# Binder design against a Planctomycetaceae methylated-DNA--[protein]-cysteine S-methyltransferase

Target sequence: MKLTTPRNLCSFETELGWMLLAGTDRQVLYLSIGNRSAEHAEQRWHESGLFEADASPVDSDWYPEARELLTAYAAGEVVELDKIVCNLPGRTPFQRDVLQLVQRIPRGEVLTYGEVAKRVGRPGAARAVGATMASNTIPLIIPCHRVVGANGRLTGFSAPRGIDMKRQLLDLEQTPTPVLF

Starting minibinder sequence: DDDDEEDFKEALELLAKIAEKLIDKYKEKYGGEKPSKEKVLEFFKERAEYGDSEVNDAFLEAAKKVLQ

The predicted pose of the binder on its target:
Amino acid sequence: MKLTTPRNLCSFETELGWMLLAGTDRQVLYLSIGNRSAEHAEQRWHESGLFEADASPVDSDWYPEARELLTAYAAGEVVELDKIVCNLPGRTPFQRDVLQLVQRIPRGEVLTYGEVAKRVGRPGAARAVGATMASNTIPLIIPCHRVVGANGRLTGFSAPRGIDMKRQLLDLEQTPTPVLF
Amino acid sequence: DDDDEEDFKEALELLAKIAEKLIDKYKEKYGGEKPSKEKVLEFFKERAEYGDSEVNDAFLEAAKKVLQ
């Protein structure tokens, strides 16, 4: 399997920390969030293990519509990210079907791993869905946080401000105004 | 089911390749020293911020595979 190297990257600050959005021709290959700075986001990109070590993507605002939607989402605005185009190289047909289905889960909704498996025509493949979610390189846009375990009920805001990003994102999606970070 | 197991093995294979590259990066940074299993799990924990038990279990399986 050959990983496609993005030609562009863009770092920008949001209410969810700095994000780094990388891709080619308005097709997203990689997103990271929660970074302390543009430099930290770039370090994580280099350390991700996903791309060739000598890659030299151009720093540019290469996909401004996606940046604007991600910034609005991070601020707690009710926006949908499913129109942002993703490129999913090196995925099996099963993995691609899973990622594409997950991308269409609406804000504020969740599916279990088993429900995702069933909907892609592979009832019983919940473990494979979980492993596919673990390898997701494009969080938020492909909202792996919206896929939960069968007994994984949300505990909401009652938890202390100890950090569980998945819980924070689900809480943000239940609130129409700025979130508690 | 054989199809379910193959789907899982294929998805795990990608995670294992990611883990191998992270281990290689660690070795470059620390003079060839191989990371402990605990250190590899820390790498995955940073990436698993969005996941729950199913995602974490997949990372653990991948880490076991590459560190044997």

Every structure and outcome here is computed, and none rests on a binding measurement.

## 1. Binder position 8

The first change, p.Phe8Tyr, alters a helix 1 ring that rests against target Arg127, Ala128 and Ala131. Predicted affinity is essentially unchanged, and the starting binder remains the best design so far. Tyrosine keeps the same partners, suggesting that the ring does the work and the hydroxyl adds little.

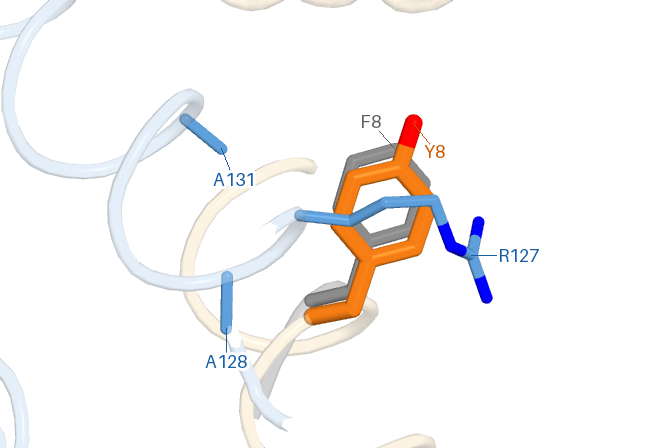
p.Phe8Tyr beside target Arg127, Ala128 and Ala131, with the old side chain gray, the new one orange and target residues blue. The close-ups each come from a single predicted structure, whose polar contacts are dashed; some don't hold up in repeat predictions, and the text doesn't count them.

## 2. Binder position 21

In helix 1, p.Lys21Asn shortens a side chain lying against target Gly49. The change is predicted to be tolerated, without advantage, and is not kept. Asparagine still touches Gly49 and hydrogen-bonds to the backbones of target Met1 and Gly49, perhaps merely replacing bonds to water.

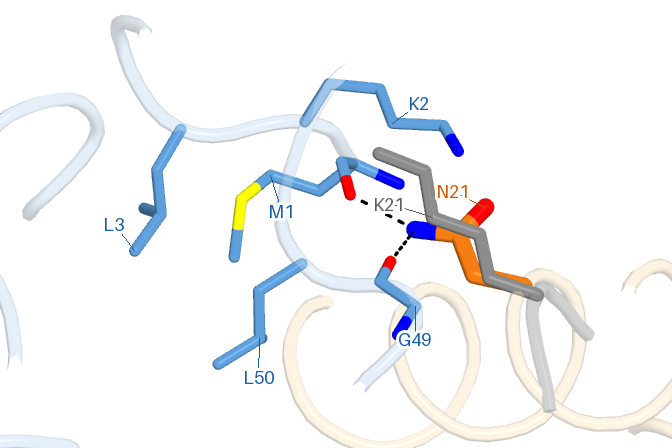
p.Lys21Asn near target Met1, Gly49 and Leu50.

## 3. Binder positions 4, 10, 15 and 54

This design combines p.Asp4Trp, p.Glu10Asp and p.Leu15Ser in helix 1 with p.Glu54Ala in helix 3. On the target, the original residues touch Gly124 and Ala125, Thr92, Ala134 and Ser135, and Tyr113, respectively. Predicted affinity falls sharply. No reliable binding arrangement emerges; losing leucine's nonpolar surface may contribute, but the changes cannot be separated.

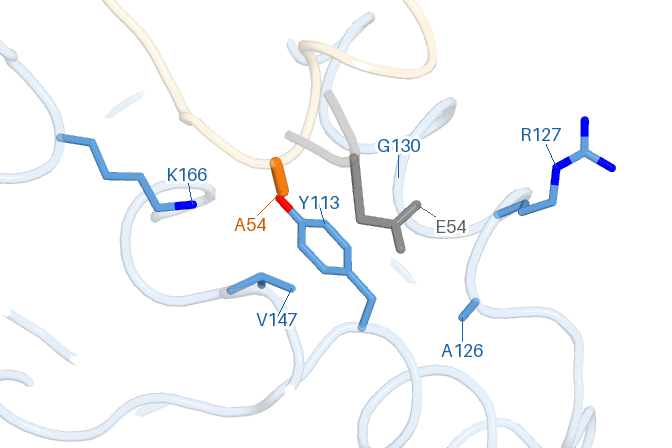
p.Glu54Ala, overlaid on the earlier pose, near target Tyr113, Arg127 and Lys166.

## 4. Binder position 58

The change p.Ala58Gly removes a helix 3 methyl group that meets target Ala131. The design underperforms in silico. Glycine makes no stable contact, and binder Asp52 loses its salt bridge to target Lys166. Lost packing and a more flexible helix are plausible causes.

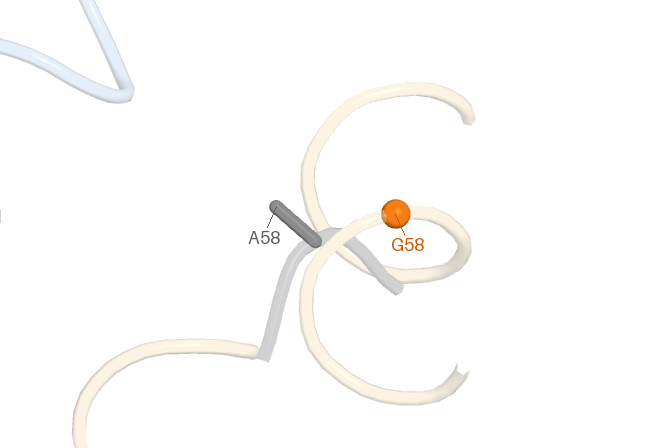
p.Ala58Gly, with the old binder overlaid on the new pose and no target residue close enough to draw.

## 5. Binder positions 8, 51, 52 and 54

Here p.Phe8Thr, p.Gly51Gln, p.Asp52Trp and p.Glu54Val come together. Phe8 covers target Arg127, Ala128 and Ala131, Gly51 has no lasting partner, and Glu54 touches target Tyr113. Asp52, in the loop before helix 3, hydrogen-bonds to target Tyr113 and the Gly149 backbone, touches Val148 and pairs with Lys166.

The combination is predicted to be severely damaging, and the binder cannot be placed with confidence. Removing both an aromatic contact and a polar network could explain this.

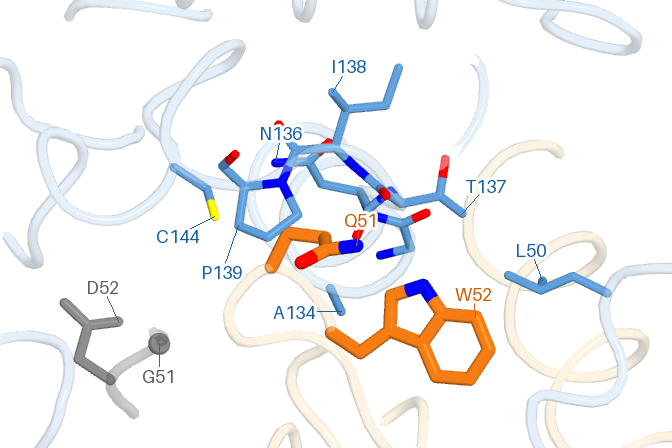
p.Asp52Trp and p.Gly51Gln, overlaid on the earlier pose, near target Ala134, Asn136 and Cys144.

## 6. Binder position 58

With p.Ala58Pro, proline replaces the helix 3 alanine facing target Ala131. Predicted affinity decreases. Proline still reaches Ala131, but the binder shifts and its Asp52 loses polar links to target Tyr113, Gly149 and Lys166. Lacking a backbone amide hydrogen, proline probably distorts the helix.

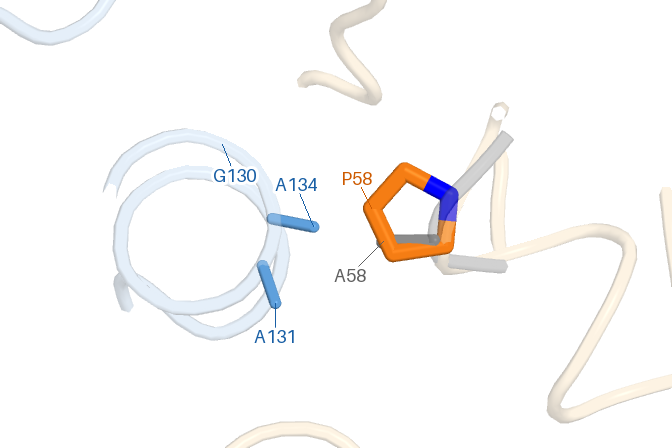
p.Ala58Pro beside target Gly130, Ala131 and Ala134.

## 7. Binder position 47

Arg47, in helix 2, hydrogen-bonds to the backbone of target Ser48. With p.Arg47Leu, predicted affinity falls steeply, and no dependable pose is found. Leucine's side chain cannot donate that bond, although one lost bond may not explain so large an effect.

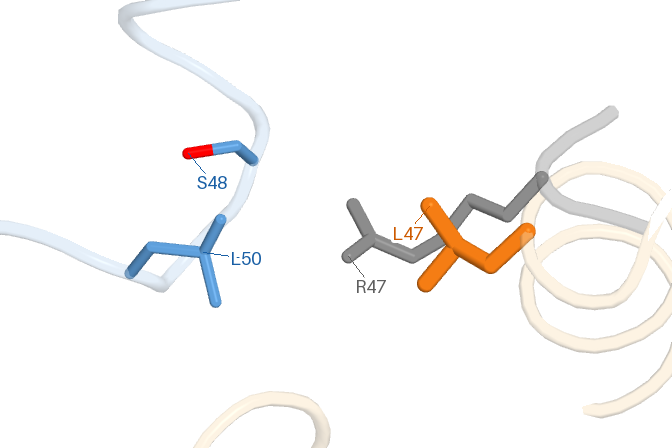
p.Arg47Leu, overlaid on the earlier pose, near target Ser48 and Leu50.

## 8. Binder positions 8, 10, 17 and 54

This design carries p.Phe8Glu, p.Glu10Gln, p.Lys17Phe and p.Glu54Gln. On the target, Phe8 covers Arg127, Ala128 and Ala131, Glu10 meets Thr92, Lys17 grazes Met1 and Glu54 touches Tyr113. The design underperforms badly in silico, and its placement is uncertain. A carboxylate should suit the two target alanines poorly, but the other changes may share responsibility.

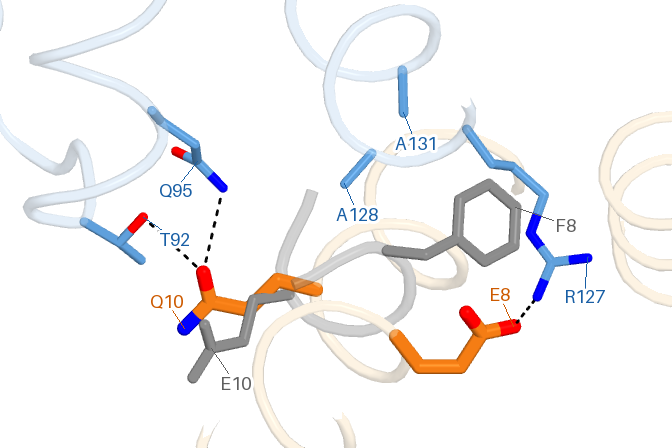
p.Phe8Glu and p.Glu10Gln near target Thr92, Gln95, Arg127 and Ala131.

## 9. Binder position 53

At the start of helix 3, p.Ser53Asp replaces a serine with no persistent target contact. Predicted affinity rises, making this the best design so far. Aspartate also lacks a steady partner, but binder Asp3 and Asp4 gain polar links to target Arg122, and binder Lys17 settles against target Met1. Similar gains bring no benefit in designs 1 and 2, so the cause may instead be negative charge stabilizing the helix's amino end.

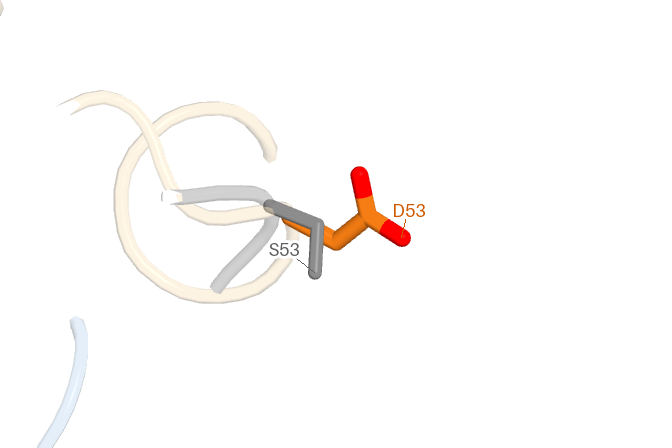
p.Ser53Asp, with no target residue close enough to draw.

## 10. Binder position 58

The change p.Ala58Pro, opposite target Ala131, is now made with binder Asp53 present. Predicted affinity decreases greatly. Proline touches target Ala131 and Ala134, yet the binder moves and its Asp52 loses target Tyr113 and Lys166. Extra local contact apparently cannot offset a disturbed helix and loop.

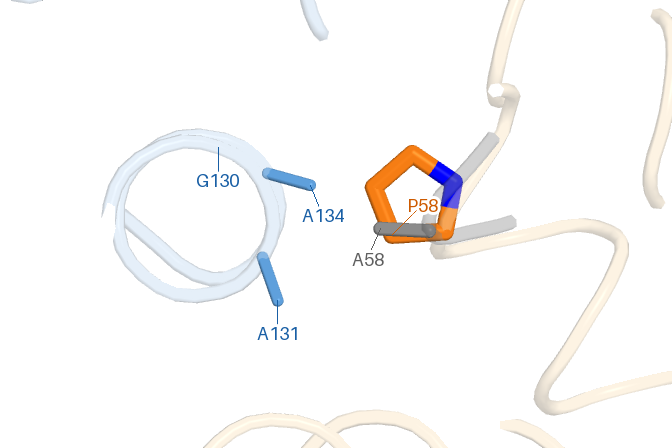
p.Ala58Pro in the Asp53 binder, beside target Gly130, Ala131 and Ala134.

## 11. Binder position 59

In helix 3, p.Phe59Ile replaces a ring resting on target Ala134. The change is predicted to be advantageous and joins Asp53 in the best design so far. Isoleucine keeps that contact; binder Ala11 gains target Gln95, while binder Asp57 loses a salt bridge to target Arg127. The smaller side chain may let the helices seat better.

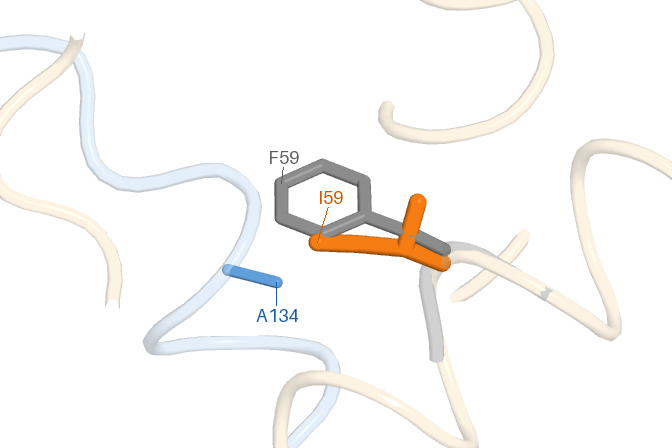
p.Phe59Ile beside target Ala134.

## 12. Binder position 41

The change p.Leu41Ile affects a helix 2 residue with no regular target partner. Predicted affinity falls. Isoleucine gains no partner, and binder Ala11 loses target Gln95. Branching nearer the backbone may disturb the binder's internal packing.

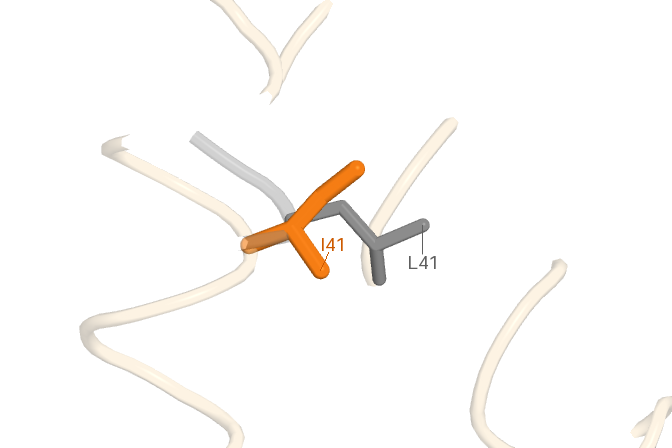
p.Leu41Ile, with no target residue within drawing range.

## 13. Binder positions 14, 22, 49 and 51

This design joins p.Leu14Phe and p.Leu22Met in helix 1 with p.Glu49Tyr and p.Gly51Pro in the loop. Leu14 touches target Ser135, and Leu22 has no steady contact. Glu49 only brushes target Ala134 and Gly162, as Gly51 does target Ile163. The combination outperforms the best design so far in silico and replaces it.

Phe14 spans target Met1, Gly90, Arg91 and Ser135. Tyr49 lies against target Ala134 and Asn136, hydrogen-bonding to the latter's backbone. Pro51 makes a backbone hydrogen bond with target Arg153, while Met22 has no stable partner. Broader aromatic packing and a stiffer loop may help, but no change can be credited alone.

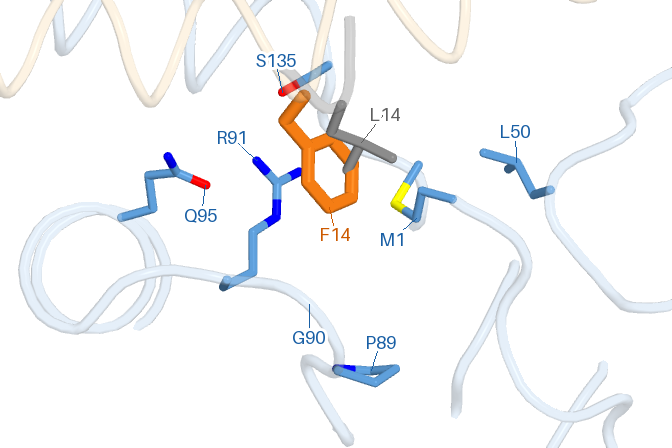
p.Leu14Phe among target Met1, Gly90, Arg91 and Ser135.

## 14. Binder position 11

Ala11, in helix 1, sits against target Gln95 and Ala131. The change p.Ala11Gly is predicted to be damaging. Glycine scarcely reaches either, and binder Tyr50 loses target His145. As at position 58, the methyl group probably both fills a small space and supports the helix.

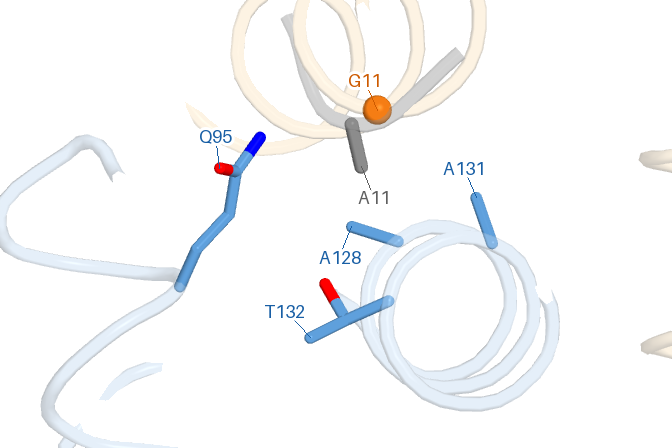
p.Ala11Gly near target Gln95, Ala128, Ala131 and Thr132.

## 15. Binder positions 3, 51, 52 and 53

The changes are p.Asp3Glu, p.Pro51Tyr, p.Asp52Val and p.Asp53Ser. Asp3 makes a backbone hydrogen bond with target Arg122. The other three all contact target Arg153, Asp53 now through a salt bridge, and Asp52 also engages target Tyr113 and Lys166.

Predicted affinity decreases sharply. Glu3 adds a salt bridge to Arg122, but the binder shifts and positions 51 to 53 disengage. Removing two carboxylates from a positively charged site is a likely cause.

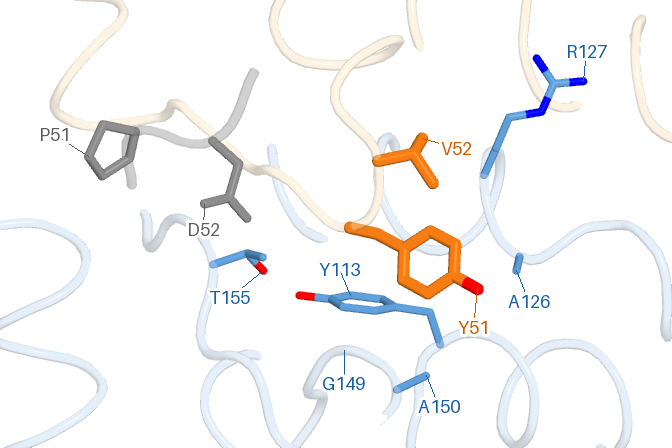
p.Asp52Val and p.Pro51Tyr near target Tyr113, Arg127 and Gly149, with the old binder overlaid on the new pose.

## 16. Binder positions 14, 15, 25 and 50

Here p.Phe14Leu, p.Leu15Trp, p.Lys25His and p.Tyr50Met are combined. On the target, Phe14 covers Met1, Gly90, Arg91 and Ser135, Leu15 meets Ala134 and Ser135, and Lys25 touches Glu47. Tyr50 contacts Cys144, His145 and Lys166, hydrogen-bonding to the Cys144 backbone.

In silico, the design underperforms by a wide margin. The pose moves: Leu14 retains only Met1, and Met50 merely grazes target Gly156 to Ser158. Trp15 keeps its partners and His25 adds target His46, which apparently cannot compensate for the lost aromatic contacts.

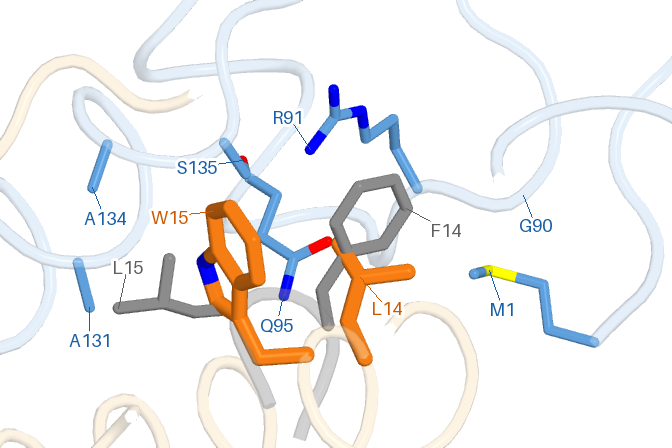
p.Phe14Leu and p.Leu15Trp near target Met1, Arg91, Ala134 and Ser135.

## 17. Binder positions 5, 12, 14 and 52

This design brings together p.Glu5Gln, p.Leu12Tyr, p.Phe14Lys and p.Asp52Arg. On the target, Glu5 pairs with Arg127, Leu12 skims Ala131, Phe14 covers the patch around Arg91, and Asp52 engages Tyr113, Arg153 and Lys166.

Predicted affinity falls heavily. In a shifted pose, Gln5 loses the salt bridge, Tyr12 gains nothing, Lys14 lies near the like charge of Arg91, and Arg52 moves to target Thr155 and Gly156. Electrostatic mismatch probably contributes.

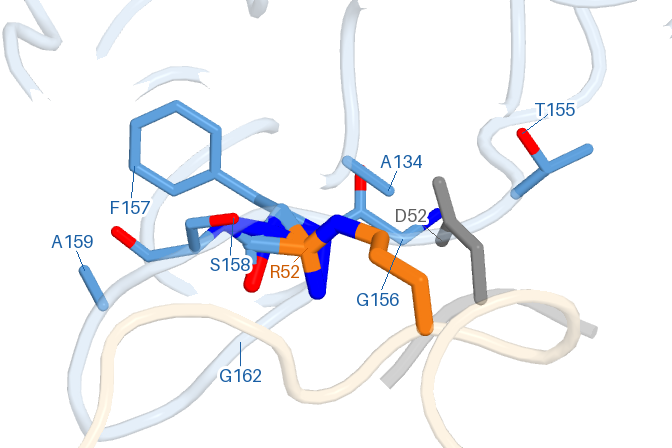
p.Asp52Arg near target Thr155 and Gly156, with the old binder overlaid on the new pose.

## What the predictions favor

Design 13 is best overall, far outperforming the start in silico with a confidently modelled interface. It carries p.Leu14Phe, p.Leu22Met, p.Glu49Tyr, p.Gly51Pro, p.Ser53Asp and p.Phe59Ile.

Final sequence: DDDDEEDFKEALEFLAKIAEKMIDKYKEKYGGEKPSKEKVLEFFKERAYYPDDEVNDAILEAAKKVLQ

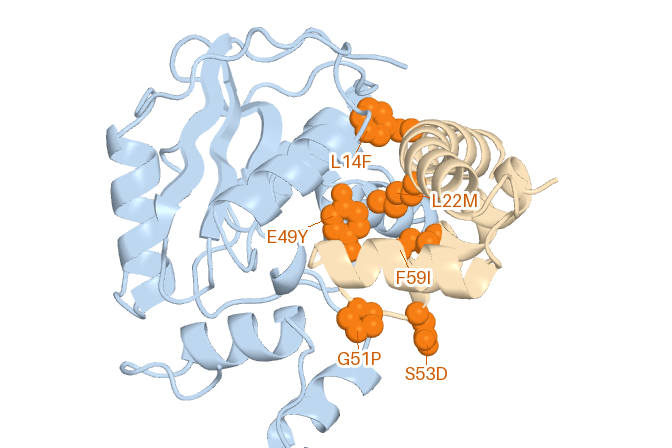
The final complex, with the target pale blue, the binder pale orange and side chains that differ from the start as orange spheres.

Along the target helix bearing Ala128, Ala131 and Ala134, the predictions favor close nonpolar packing: phenylalanine or tyrosine at binder position 8, alanine at 11 and 58, and isoleucine over phenylalanine at 59. Leu15, Phe14 and Tyr49 extend this surface, while Tyr50 reaches target Cys144, though none is tested alone.

Around that surface, the models favor acidic binder residues: Asp4 and Asp7 for target Arg122, Glu5 for Arg127, Asp52 for Tyr113 and Lys166, and Asp53, following Pro51, for Arg153. Only Asp53 is tested singly. Binder Arg47 and Leu41 are also worth retaining, although the final Arg47 lies near target Arg44 and its role is unclear.

The predictions disfavor glycine at binder positions 11 and 58, proline at 58, leucine at 47 and isoleucine at 41, along with combinations that remove the interface's aromatic rings, replace Asp52 or bring positive charge toward the target's arginines.